The target is a DUF4160 domain-containing protein from Dyadobacter.

Target sequence: MPKILEYFGIVFYFYSNDHLPIHVHVSYNEFETVFEIFFEEGKLKEVRLRDVPGIEALPAVQFKEARKVIEAYAEVIVNRWTDFFVLKKKVSIIKITKRL

Starting antibody Fv, numbered sequentially along each chain: VH: EVQLVQSGAEVKKPGESLKISCKGSGYKNNYLNLGWVRQMPGKGLEWMGMIDTYNSDIRYSPSFQGQVTISADKSITTAYLQWSSLKASDTAMYYCARRFRVMGIYLYSPWGQGTLVTVSS VL: DIVMTQTPLSSPVTLGQPASISCRSSQSLLNSDGINLLSWLQQRPGQPPRLLIYKGSSRKSGVPDRFSGSGAGTDFTLKISRVEAEDVGVYYCMQSLQEPDTFGGGTKVEIK

Backbone model:
């Protein structure tokens, strides 16, 4: 499971499969939330919460920050998803050190 | 906040049946994923098995397979541990613990308060 | 089954001093994603177990930072940097790599 972004303790990663829609797992401590990312014509269209049973969802603060990061880095996430699942390339983590 | 409340202490004789419960509250849906753990008097912890009502999955430790039955009633967010014929060696504290997932692994939190089962003649 | 061995069995400690608990597994607890499936639980007198540490070294939210976990593979350590009165109890390591999940025998921490 490759980690793709880190933002002040919030970790973004791909897990398990290449199913569409593109989805990213986001963890903070023991908490996790999964977001689905929808693109149309190369532009971000929607970031949707995936209902996943058996997780402890991100606290409200980290949830809002995670959504901001996904919206700001949506193209990076899609490119890394394509690299990893479609092109079978290794991906490295990007550490985000500036507040959004 | 998820909380687990177990049924009260039980005093039984060998050969009797027993069904103890673990009721969850604070769930956002009717999903249950719980482990059962035995603690014999003065002893450590033993994993007995688990139930995952989302995947319809029930698994047992080999030491407990055929000795107990794990089940659930999803409509009331309650899991059960059941014996058809108790033995004196079943005297123990029984805990349920919620299994939740992060980064592809399962963690056990919170734990119920425990149900003390005493089996004696 | 994976055998978990804890030492010491009892750790009497002066208030404010450190405590260190060792846990060894009969095989590596590292999974295919590079995660150590080792947790530490605390059981205070008369209470159920409580999750302190997961993945060998990650503190659960709400756990004081005087608790730290270290180690990898087969050899793990729980440290309490300055023992407080509320830290009295029995500590268990737990592996969840291979079912049945198994626990160490426990280490009793007590104030002397």
């Amino acid at each position: 499971m490759p980690k793709i972004l880190e933002y002040f303790g919030i970790v973004f990663y791909f897990y398990s499969n290449d199913h569409l829609p593109i989805h990213v797992h986001v963890s903070y401590n023991e908490f996790e939330t999964v977001f689905e990312i929808f693109f149309e014509e190369g532009k971000l269209k929607e970031v949707r919460l995936r209902d996943v049973p058996g997780i402890e969802a991100l606290p409200a603060v980290q949830f809002k920050e995670a959504r901001k990061v996904i919206e700001a880095y949506a193209e990076v996430i899609v490119n890394r998803w394509t690299d990893f699942f479609v092109l079978k390339k290794k991906v490295s983590i990007i550490k985000i050190t500036k507040r959004l | 906040e998820v909380q687990l409340v177990q049924s009260g202490a039980e005093v039984k004789k060998p050969g009797e049946s027993l069904k103890i419960s673990c009721k969850g509250s604070g769930y956002k849906n009717n999903y249950l994923n719980l482990g059962w753990v035995r603690q014999m008097p003065g002893k450590g912890l033993e994993w007995m098995g688990m139930i995952d009502t989302y995947n319809s999955d029930i698994r047992y430790s080999p030491s407990f397979q055929g000795q107990v039955t794990i089940s659930a009633d999803k409509s009331i967010t309650t899991a059960y541990l059941q014996w058809s014929s108790l033995k004196a060696s079943d005297t123990a504290m029984y805990y349920c613990a919620r299994r939740f997932r992060v980064m592809g692994i399962y963690l056990y939190s919170p734990w119920g308060q425990g149900t003390l089962v005493t089996v004696s003649s | 089954d994976i055998v978990m061995t804890q030492t010491p069995l009892s750790s009497p400690v002066t208030l404010g001093q450190p405590a260190s608990i060792s846990c060894r597994s009969s095989q590596s607890l590292l999974n295919s994603d590079g995660i150590n499936l080792l947790s530490w639980l605390q059981q205070r007198p008369g209470q159920p177990p409580r999750l302190l540490i997961y993945k060998g070294s990650s503190r659960k939210s709400g756990v004081p930072d005087r608790f730290s976990g270290s180690g990898a593979g087969t050899d793990f350590t729980l440290k309490i940097s300055r023992v407080e009165a509320e830290d009295v109890g029995v500590y268990y390591c737990m592996q969840s790599l291979q079912e049945p999940d198994t626990f160490g025998g426990g280490t009793k921490v007590e104030i002397k």

All structures and effects on binding described here are computed predictions, not measurements.

## Variant 1: heavy-chain 31 and 55

The heavy-chain p.Tyr31Gln/p.Asn55Lys variant shows better predicted binding and becomes the current lead. In CDR-H1, Tyr31 rests against target Pro53, which Gln31 only grazes. Position 55, in CDR-H2, makes no lasting contact before or after. These contacts do not explain the gain, and neither edit can be credited alone.

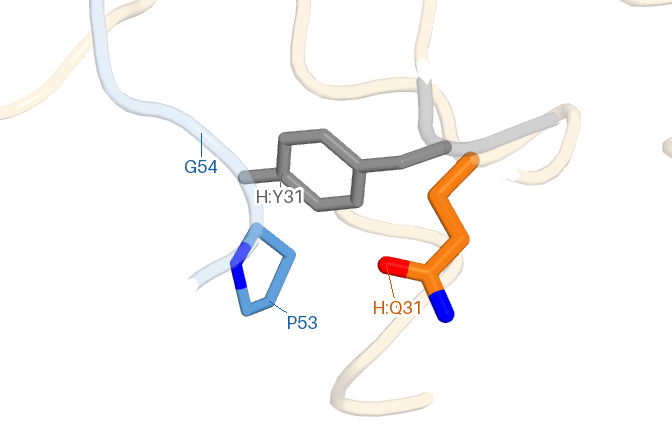
Heavy-chain p.Tyr31Gln near target Pro53 and Gly54, with the old side chain gray, the new one orange and target residues blue. These views use one predicted model apiece and draw its polar contacts as dashes; some don't hold up in repeat predictions, and the text doesn't count them.

## Variant 2: heavy-chain 100

With heavy-chain p.Phe100Gln, the modelled complex seems about as tightly bound, so the current lead stays. In CDR-H3, Phe100 lies against target Glu30 and Glu56. Glutamine keeps the Glu56 contact and hydrogen-bonds to the Glu30 backbone, which may offset the loss of the ring.

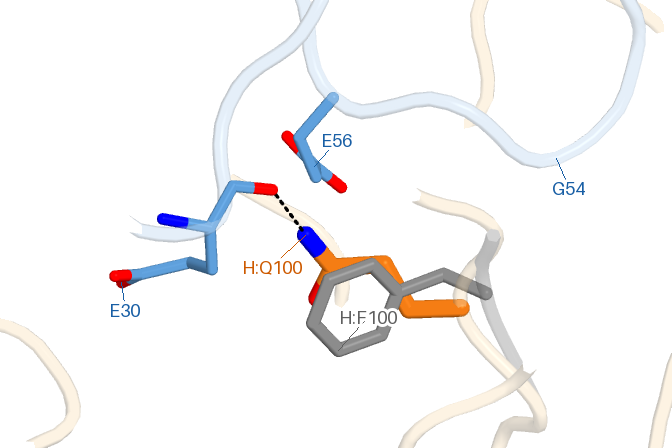
Heavy-chain p.Phe100Gln with target Glu30, Gly54 and Glu56.

## Variant 3: heavy-chain 107

Heavy-chain p.Leu107Gly is predicted to be strongly affinity-lowering and is dropped. Leu107 only brushes target Glu30, yet with glycine the antibody cannot be placed reliably on the target. The leucine may support the shape of CDR-H3, which a flexible glycine would loosen.

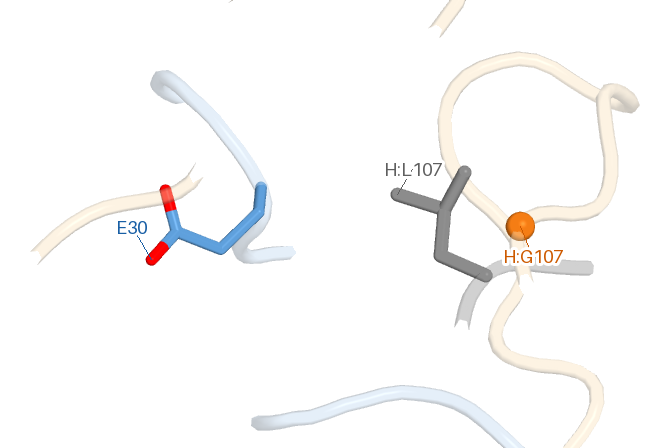
Heavy-chain p.Leu107Gly near target Glu30.

## Variant 4: light-chain 35 and 61

The light-chain p.Ile35Leu/p.Ser61Asp variant shows poorer predicted binding and is set aside. Position 35, in CDR-L1, skims target Met1 either way. In CDR-L2, Asp61 trades serine's side-chain hydrogen bond to target Glu30 for one to target Asn29. A negative charge beside Glu30 is a plausible cost, although the edits are not tested separately.

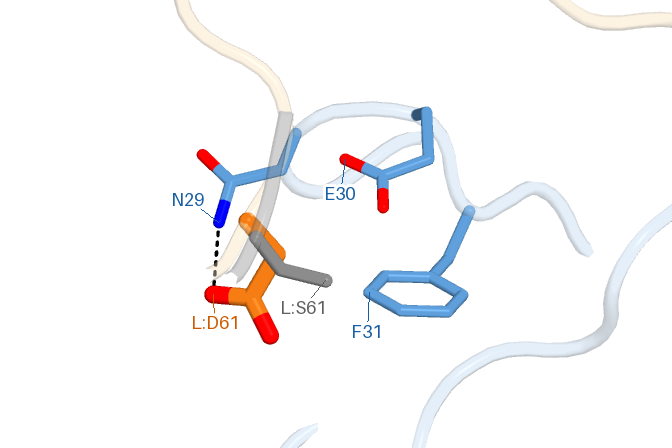
Light-chain p.Ser61Asp with target Asn29, Glu30 and Phe31.

## Variant 5: light-chain 60

With light-chain p.Lys60Arg, the modelled complex seems more tightly bound, making this the current lead. In CDR-L2, Lys60 forms a salt bridge with target Glu30 alone. Arg60 lies against that glutamate and pairs with both it and target Glu56. Its broad guanidinium group probably suits the two acids better, outweighing the lost hydrogen bond from the light-chain Ser61 side chain.

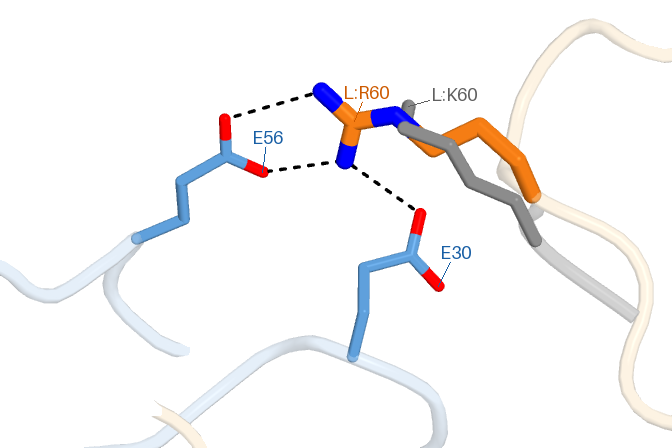
Light-chain p.Lys60Arg with target Glu30 and Glu56.

## Variant 6: light-chain 96

Light-chain p.Ser96Thr is predicted to be affinity-preserving and is not carried forward. Neither residue at this CDR-L3 position keeps contact with the target, so the extra methyl group presumably has little to act on.

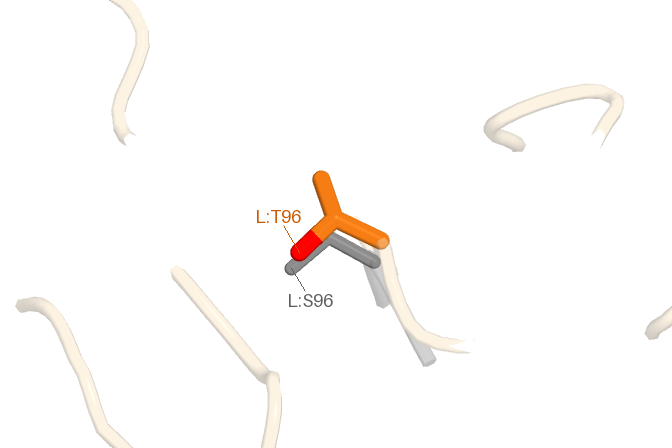
Light-chain p.Ser96Thr, with no target residue close enough to draw.

## Variant 7: heavy-chain 98

The heavy-chain p.Arg98Tyr variant shows poorer predicted binding, so arginine stays. In CDR-H3, Arg98 lies along target Glu56 and forms a salt bridge with it. Tyrosine loses both interactions and only brushes target Gly54 and Ile55, suggesting that the positive charge matters here.

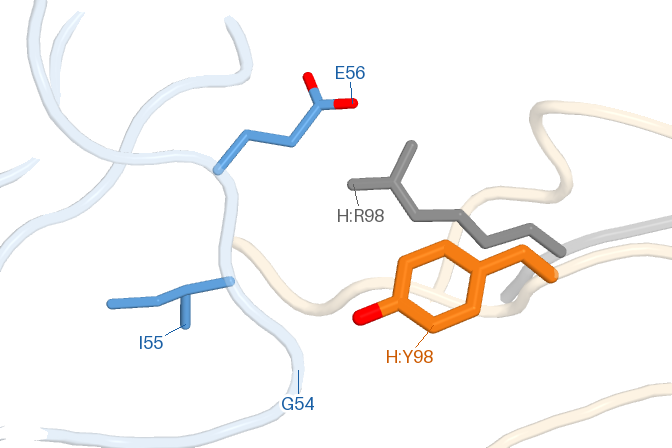
Heavy-chain p.Arg98Tyr with target Gly54, Ile55 and Glu56.

## Variant 8: heavy-chain 104

With heavy-chain p.Gly104Asn, the modelled complex seems about as tightly bound, and the current lead is unchanged. Gly104, in CDR-H3, makes glancing contact with target Met1, Tyr13 and Tyr15. Asparagine settles against Tyr15, so there appears to be room for a side chain, though this one brings no clear benefit.

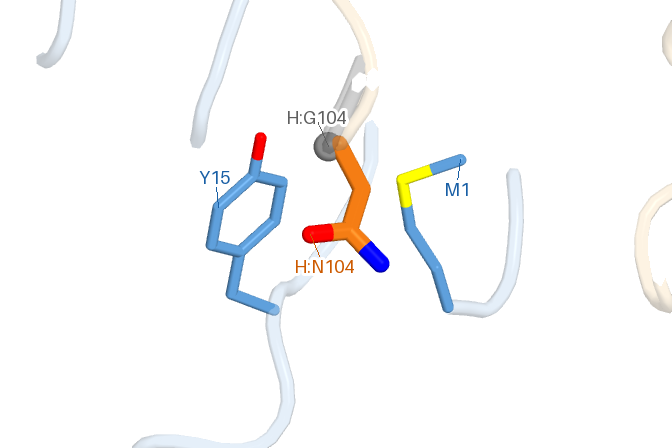
Heavy-chain p.Gly104Asn with target Met1 and Tyr15.

## Variant 9: heavy-chain 102

Heavy-chain p.Val102Asp is predicted to be strongly affinity-lowering and is discarded. Val102, in CDR-H3, sits against target Glu30, whereas the aspartate variant finds no dependable binding position. A likely cause is repulsion between the new carboxylate and target Glu30 and Glu32.

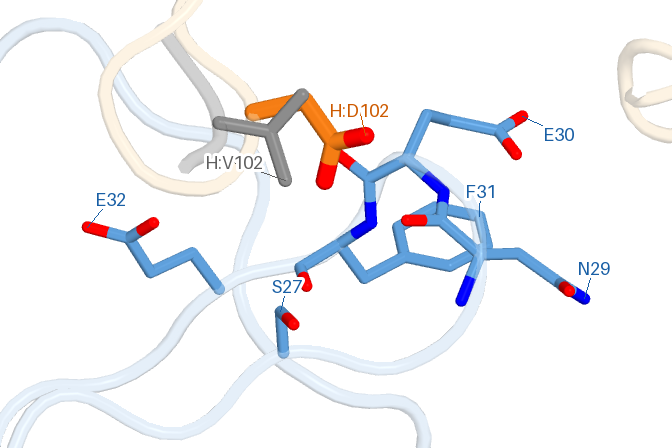
Heavy-chain p.Val102Asp laid onto the earlier design's pose, near target Ser27, Glu30 and Glu32.

## Variant 10: light-chain 54

The light-chain p.Tyr54His variant shows better predicted binding and becomes the current lead. This framework tyrosine touches target Asn29 and Glu30 but hydrogen-bonds only to Glu30. Histidine bonds to both side chains, and light-chain Lys55 and Arg59 gain hydrogen bonds to Asn29. The smaller ring may let CDR-L2 fit this target loop more closely, even though heavy-chain Arg101 loses a salt bridge to target Glu32.

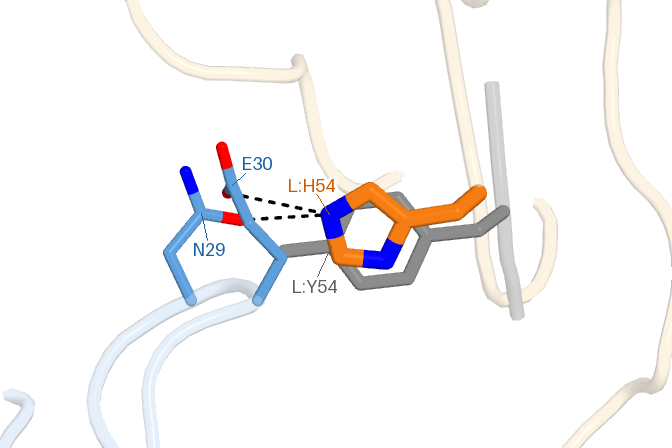
Light-chain p.Tyr54His with target Asn29 and Glu30.

## Variant 11: light-chain 54 and 60

With light-chain p.His54Tyr/p.Arg60His, the modelled complex seems far more loosely bound, and neither edit is kept. The hydrogen bonds to target Asn29 disappear. His60, shorter than arginine and mostly uncharged, hydrogen-bonds to target Glu30 but forms no salt bridge with it or with Glu56. Both losses probably contribute.

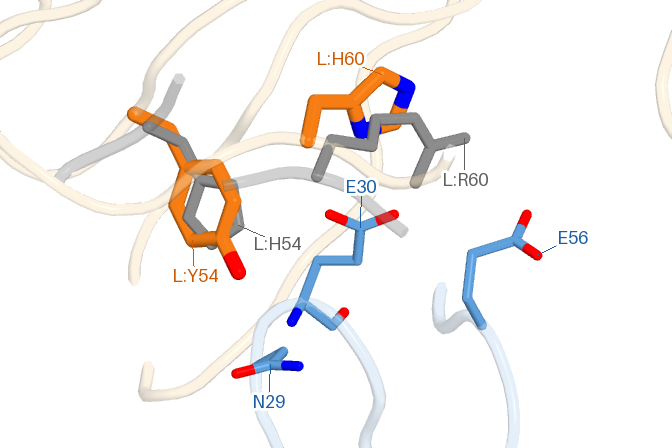
Light-chain p.His54Tyr/p.Arg60His with target Asn29, Glu30 and Glu56.

## Variant 12: heavy-chain 102 and light-chain 60

The pairing heavy-chain p.Val102Leu/light-chain p.Arg60Lys is predicted to be strongly affinity-lowering and is dropped. Leu102 still meets target Glu30, but Lys60 lacks arginine's bridge to target Glu56. Heavy-chain Arg98 and Met103 also lose hydrogen bonds to target Ile55 and Tyr13, respectively. The larger leucine may displace CDR-H3, adding to the cost of undoing an earlier gain.

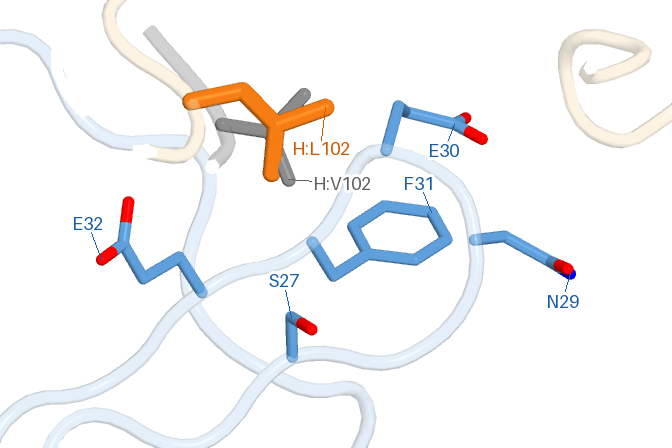
Heavy-chain p.Val102Leu near target Ser27, Glu30 and Glu32.

## Variant 13: heavy-chain 102 and light-chain 54

The heavy-chain p.Val102Leu/light-chain p.His54Tyr variant shows much poorer predicted binding than the current lead and is rejected. Leucine again keeps valine's contact with target Glu30, but heavy-chain Met103 leaves target Ser27, and the light chain loses its hydrogen bonds to target Asn29. Crowding at position 102 would fit both leucine variants, but each also reverses a favorable edit, so leucine's share is uncertain.

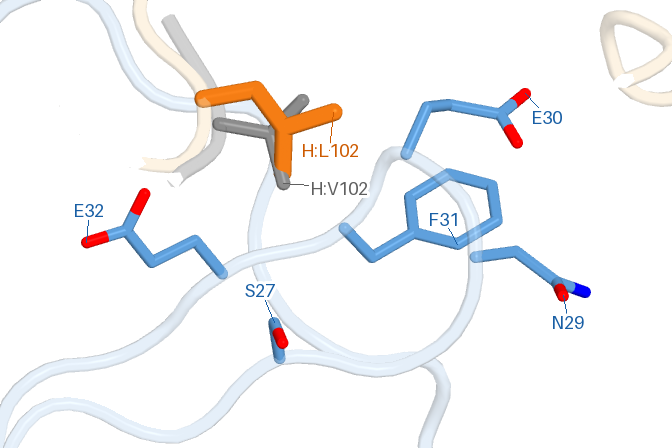
Heavy-chain p.Val102Leu with target Ser27 and Asn29 through Glu32.

## Variant 14: heavy-chain 100 and 103

With heavy-chain p.Phe100Asn/p.Met103Leu, the modelled complex seems far more loosely bound, so the current lead stands. Leu103 preserves methionine's contacts with target Met1, Tyr13, Ser27 and Glu32. Asn100 loses target Glu30 and scarcely reaches Glu56, while heavy-chain Arg98 loses its salt bridge to Glu56. Asparagine may be too short where glutamine suffices, though a cost from Leu103 cannot be excluded.

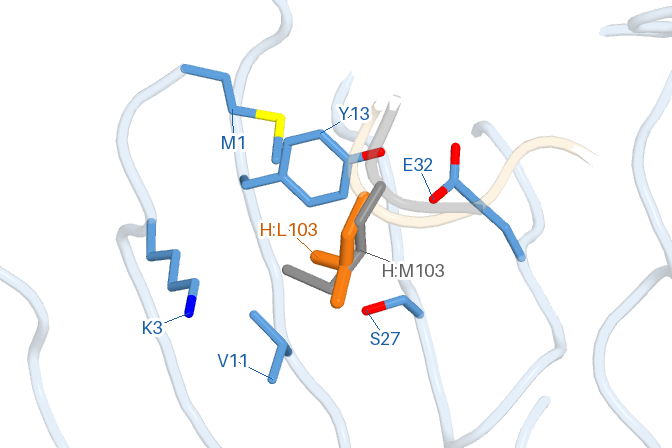
Heavy-chain p.Met103Leu among target Met1, Tyr13, Ser27 and Glu32.

## Variant 15: heavy-chain 100

Heavy-chain p.Phe100Tyr is predicted to be affinity-lowering and is not kept. The ring still rests against target Glu30 and Glu56, but light-chain Arg60 loses its salt bridges to both, and heavy-chain Arg98 its hydrogen bond to target Ile55. The added hydroxyl seems to disturb these neighbors, which is a reason to look beyond an edited residue's own contacts.

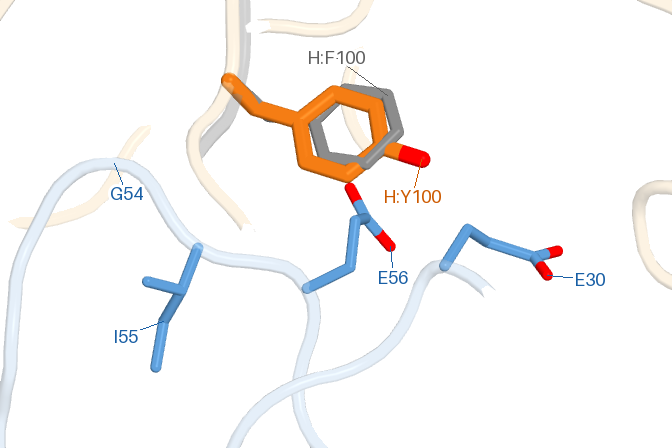
Heavy-chain p.Phe100Tyr with target Glu30, Ile55 and Glu56.

## Variant 16: heavy-chain 101

The heavy-chain p.Arg101Tyr variant shows poorer predicted binding and is set aside. This CDR-H3 position keeps its backbone hydrogen bond with target Gly54 and gains contact with Ile55, while light-chain Asp33 loses its bond to the target Met1 backbone. The local contacts do not explain the decline, though removing a positive charge near an acidic surface may play a part.

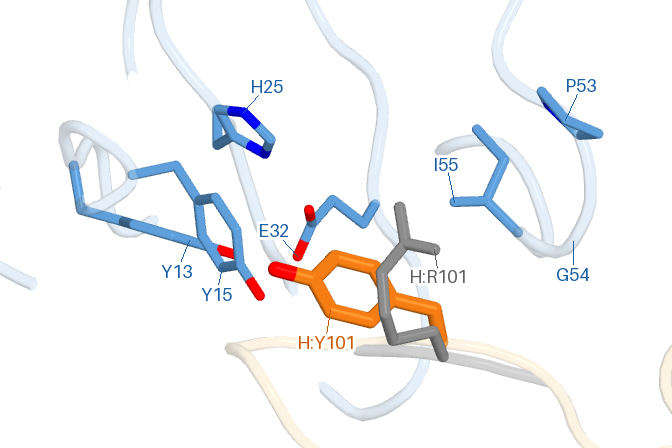
Heavy-chain p.Arg101Tyr near target Glu32, Gly54 and Ile55.

## Variant 17: heavy-chain 104

With heavy-chain p.Gly104Pro, the modelled complex seems far more loosely bound, so glycine stays. Its faint contact with target Tyr15 vanishes, and heavy-chain Met103 shifts toward Tyr15, losing its backbone bond to target Tyr13 and its contact with Ser27. Since asparagine is tolerated here, proline's constrained backbone is a likelier cause than size.

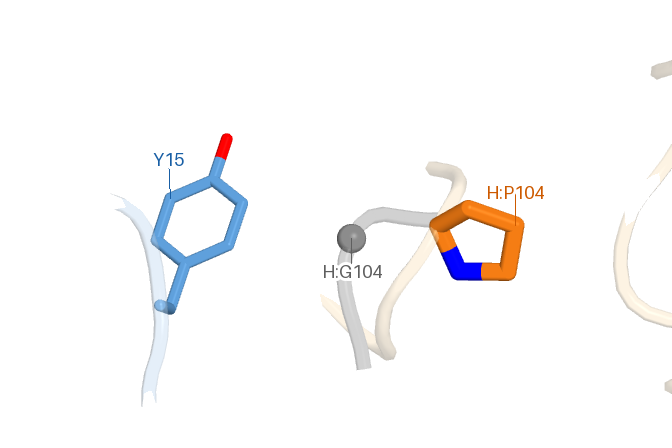
Heavy-chain p.Gly104Pro near target Tyr15.

## The final design

The best design carries heavy-chain p.Tyr31Gln/p.Asn55Lys and light-chain p.Tyr54His/p.Lys60Arg. It is predicted to bind far better than the starting antibody, with a confidently modelled interface.

Final sequence: VH: EVQLVQSGAEVKKPGESLKISCKGSGYKNNQLNLGWVRQMPGKGLEWMGMIDTYKSDIRYSPSFQGQVTISADKSITTAYLQWSSLKASDTAMYYCARRFRVMGIYLYSPWGQGTLVTVSS VL: DIVMTQTPLSSPVTLGQPASISCRSSQSLLNSDGINLLSWLQQRPGQPPRLLIHKGSSRRSGVPDRFSGSGAGTDFTLKISRVEAEDVGVYYCMQSLQEPDTFGGGTKVEIK

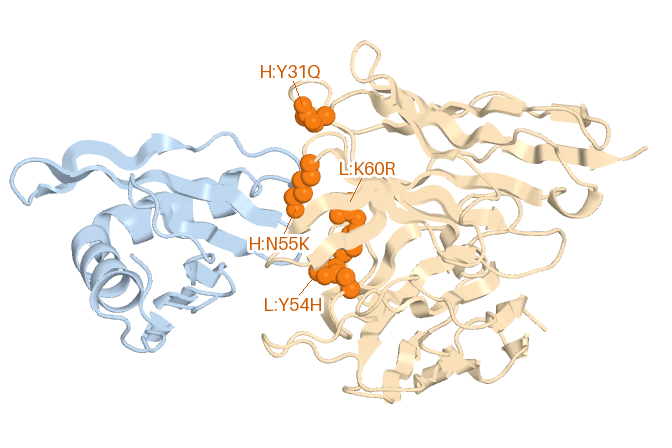
The whole final complex, with the target pale blue, the binder pale orange and side chains that differ from the start as orange spheres.

## What this target wants

The predictions favor positive charge facing target Glu30 and Glu56: arginine at light-chain 60 reaches both, and arginine at heavy-chain 98 pairs with Glu56. They also favor a compact hydrogen-bonding ring, histidine, at light-chain 54 beside target Asn29.

In the heavy chain, CDR-H3 supplies the close fit. Position 100 suits phenylalanine or glutamine, and position 102 the small, uncharged valine. Arginine is preferred to tyrosine at 101, whose backbone bonds to target Gly54. Hydrophobic Met103 nestles against target Met1, Tyr13 and Ser27 while its backbone bonds to Tyr13 and Glu32. Outside this loop, heavy-chain Gln31 and Lys55 are favored as a pair, for unclear reasons.

The predictions argue against aspartate at heavy-chain 102, tyrosine at 98 or 100, and edits likely to reshape CDR-H3, such as proline at 104 or glycine at 107. Light-chain Asp61 and His60, and heavy-chain Asn100 and Leu102, also look unfavorable, though they are seen only alongside other edits.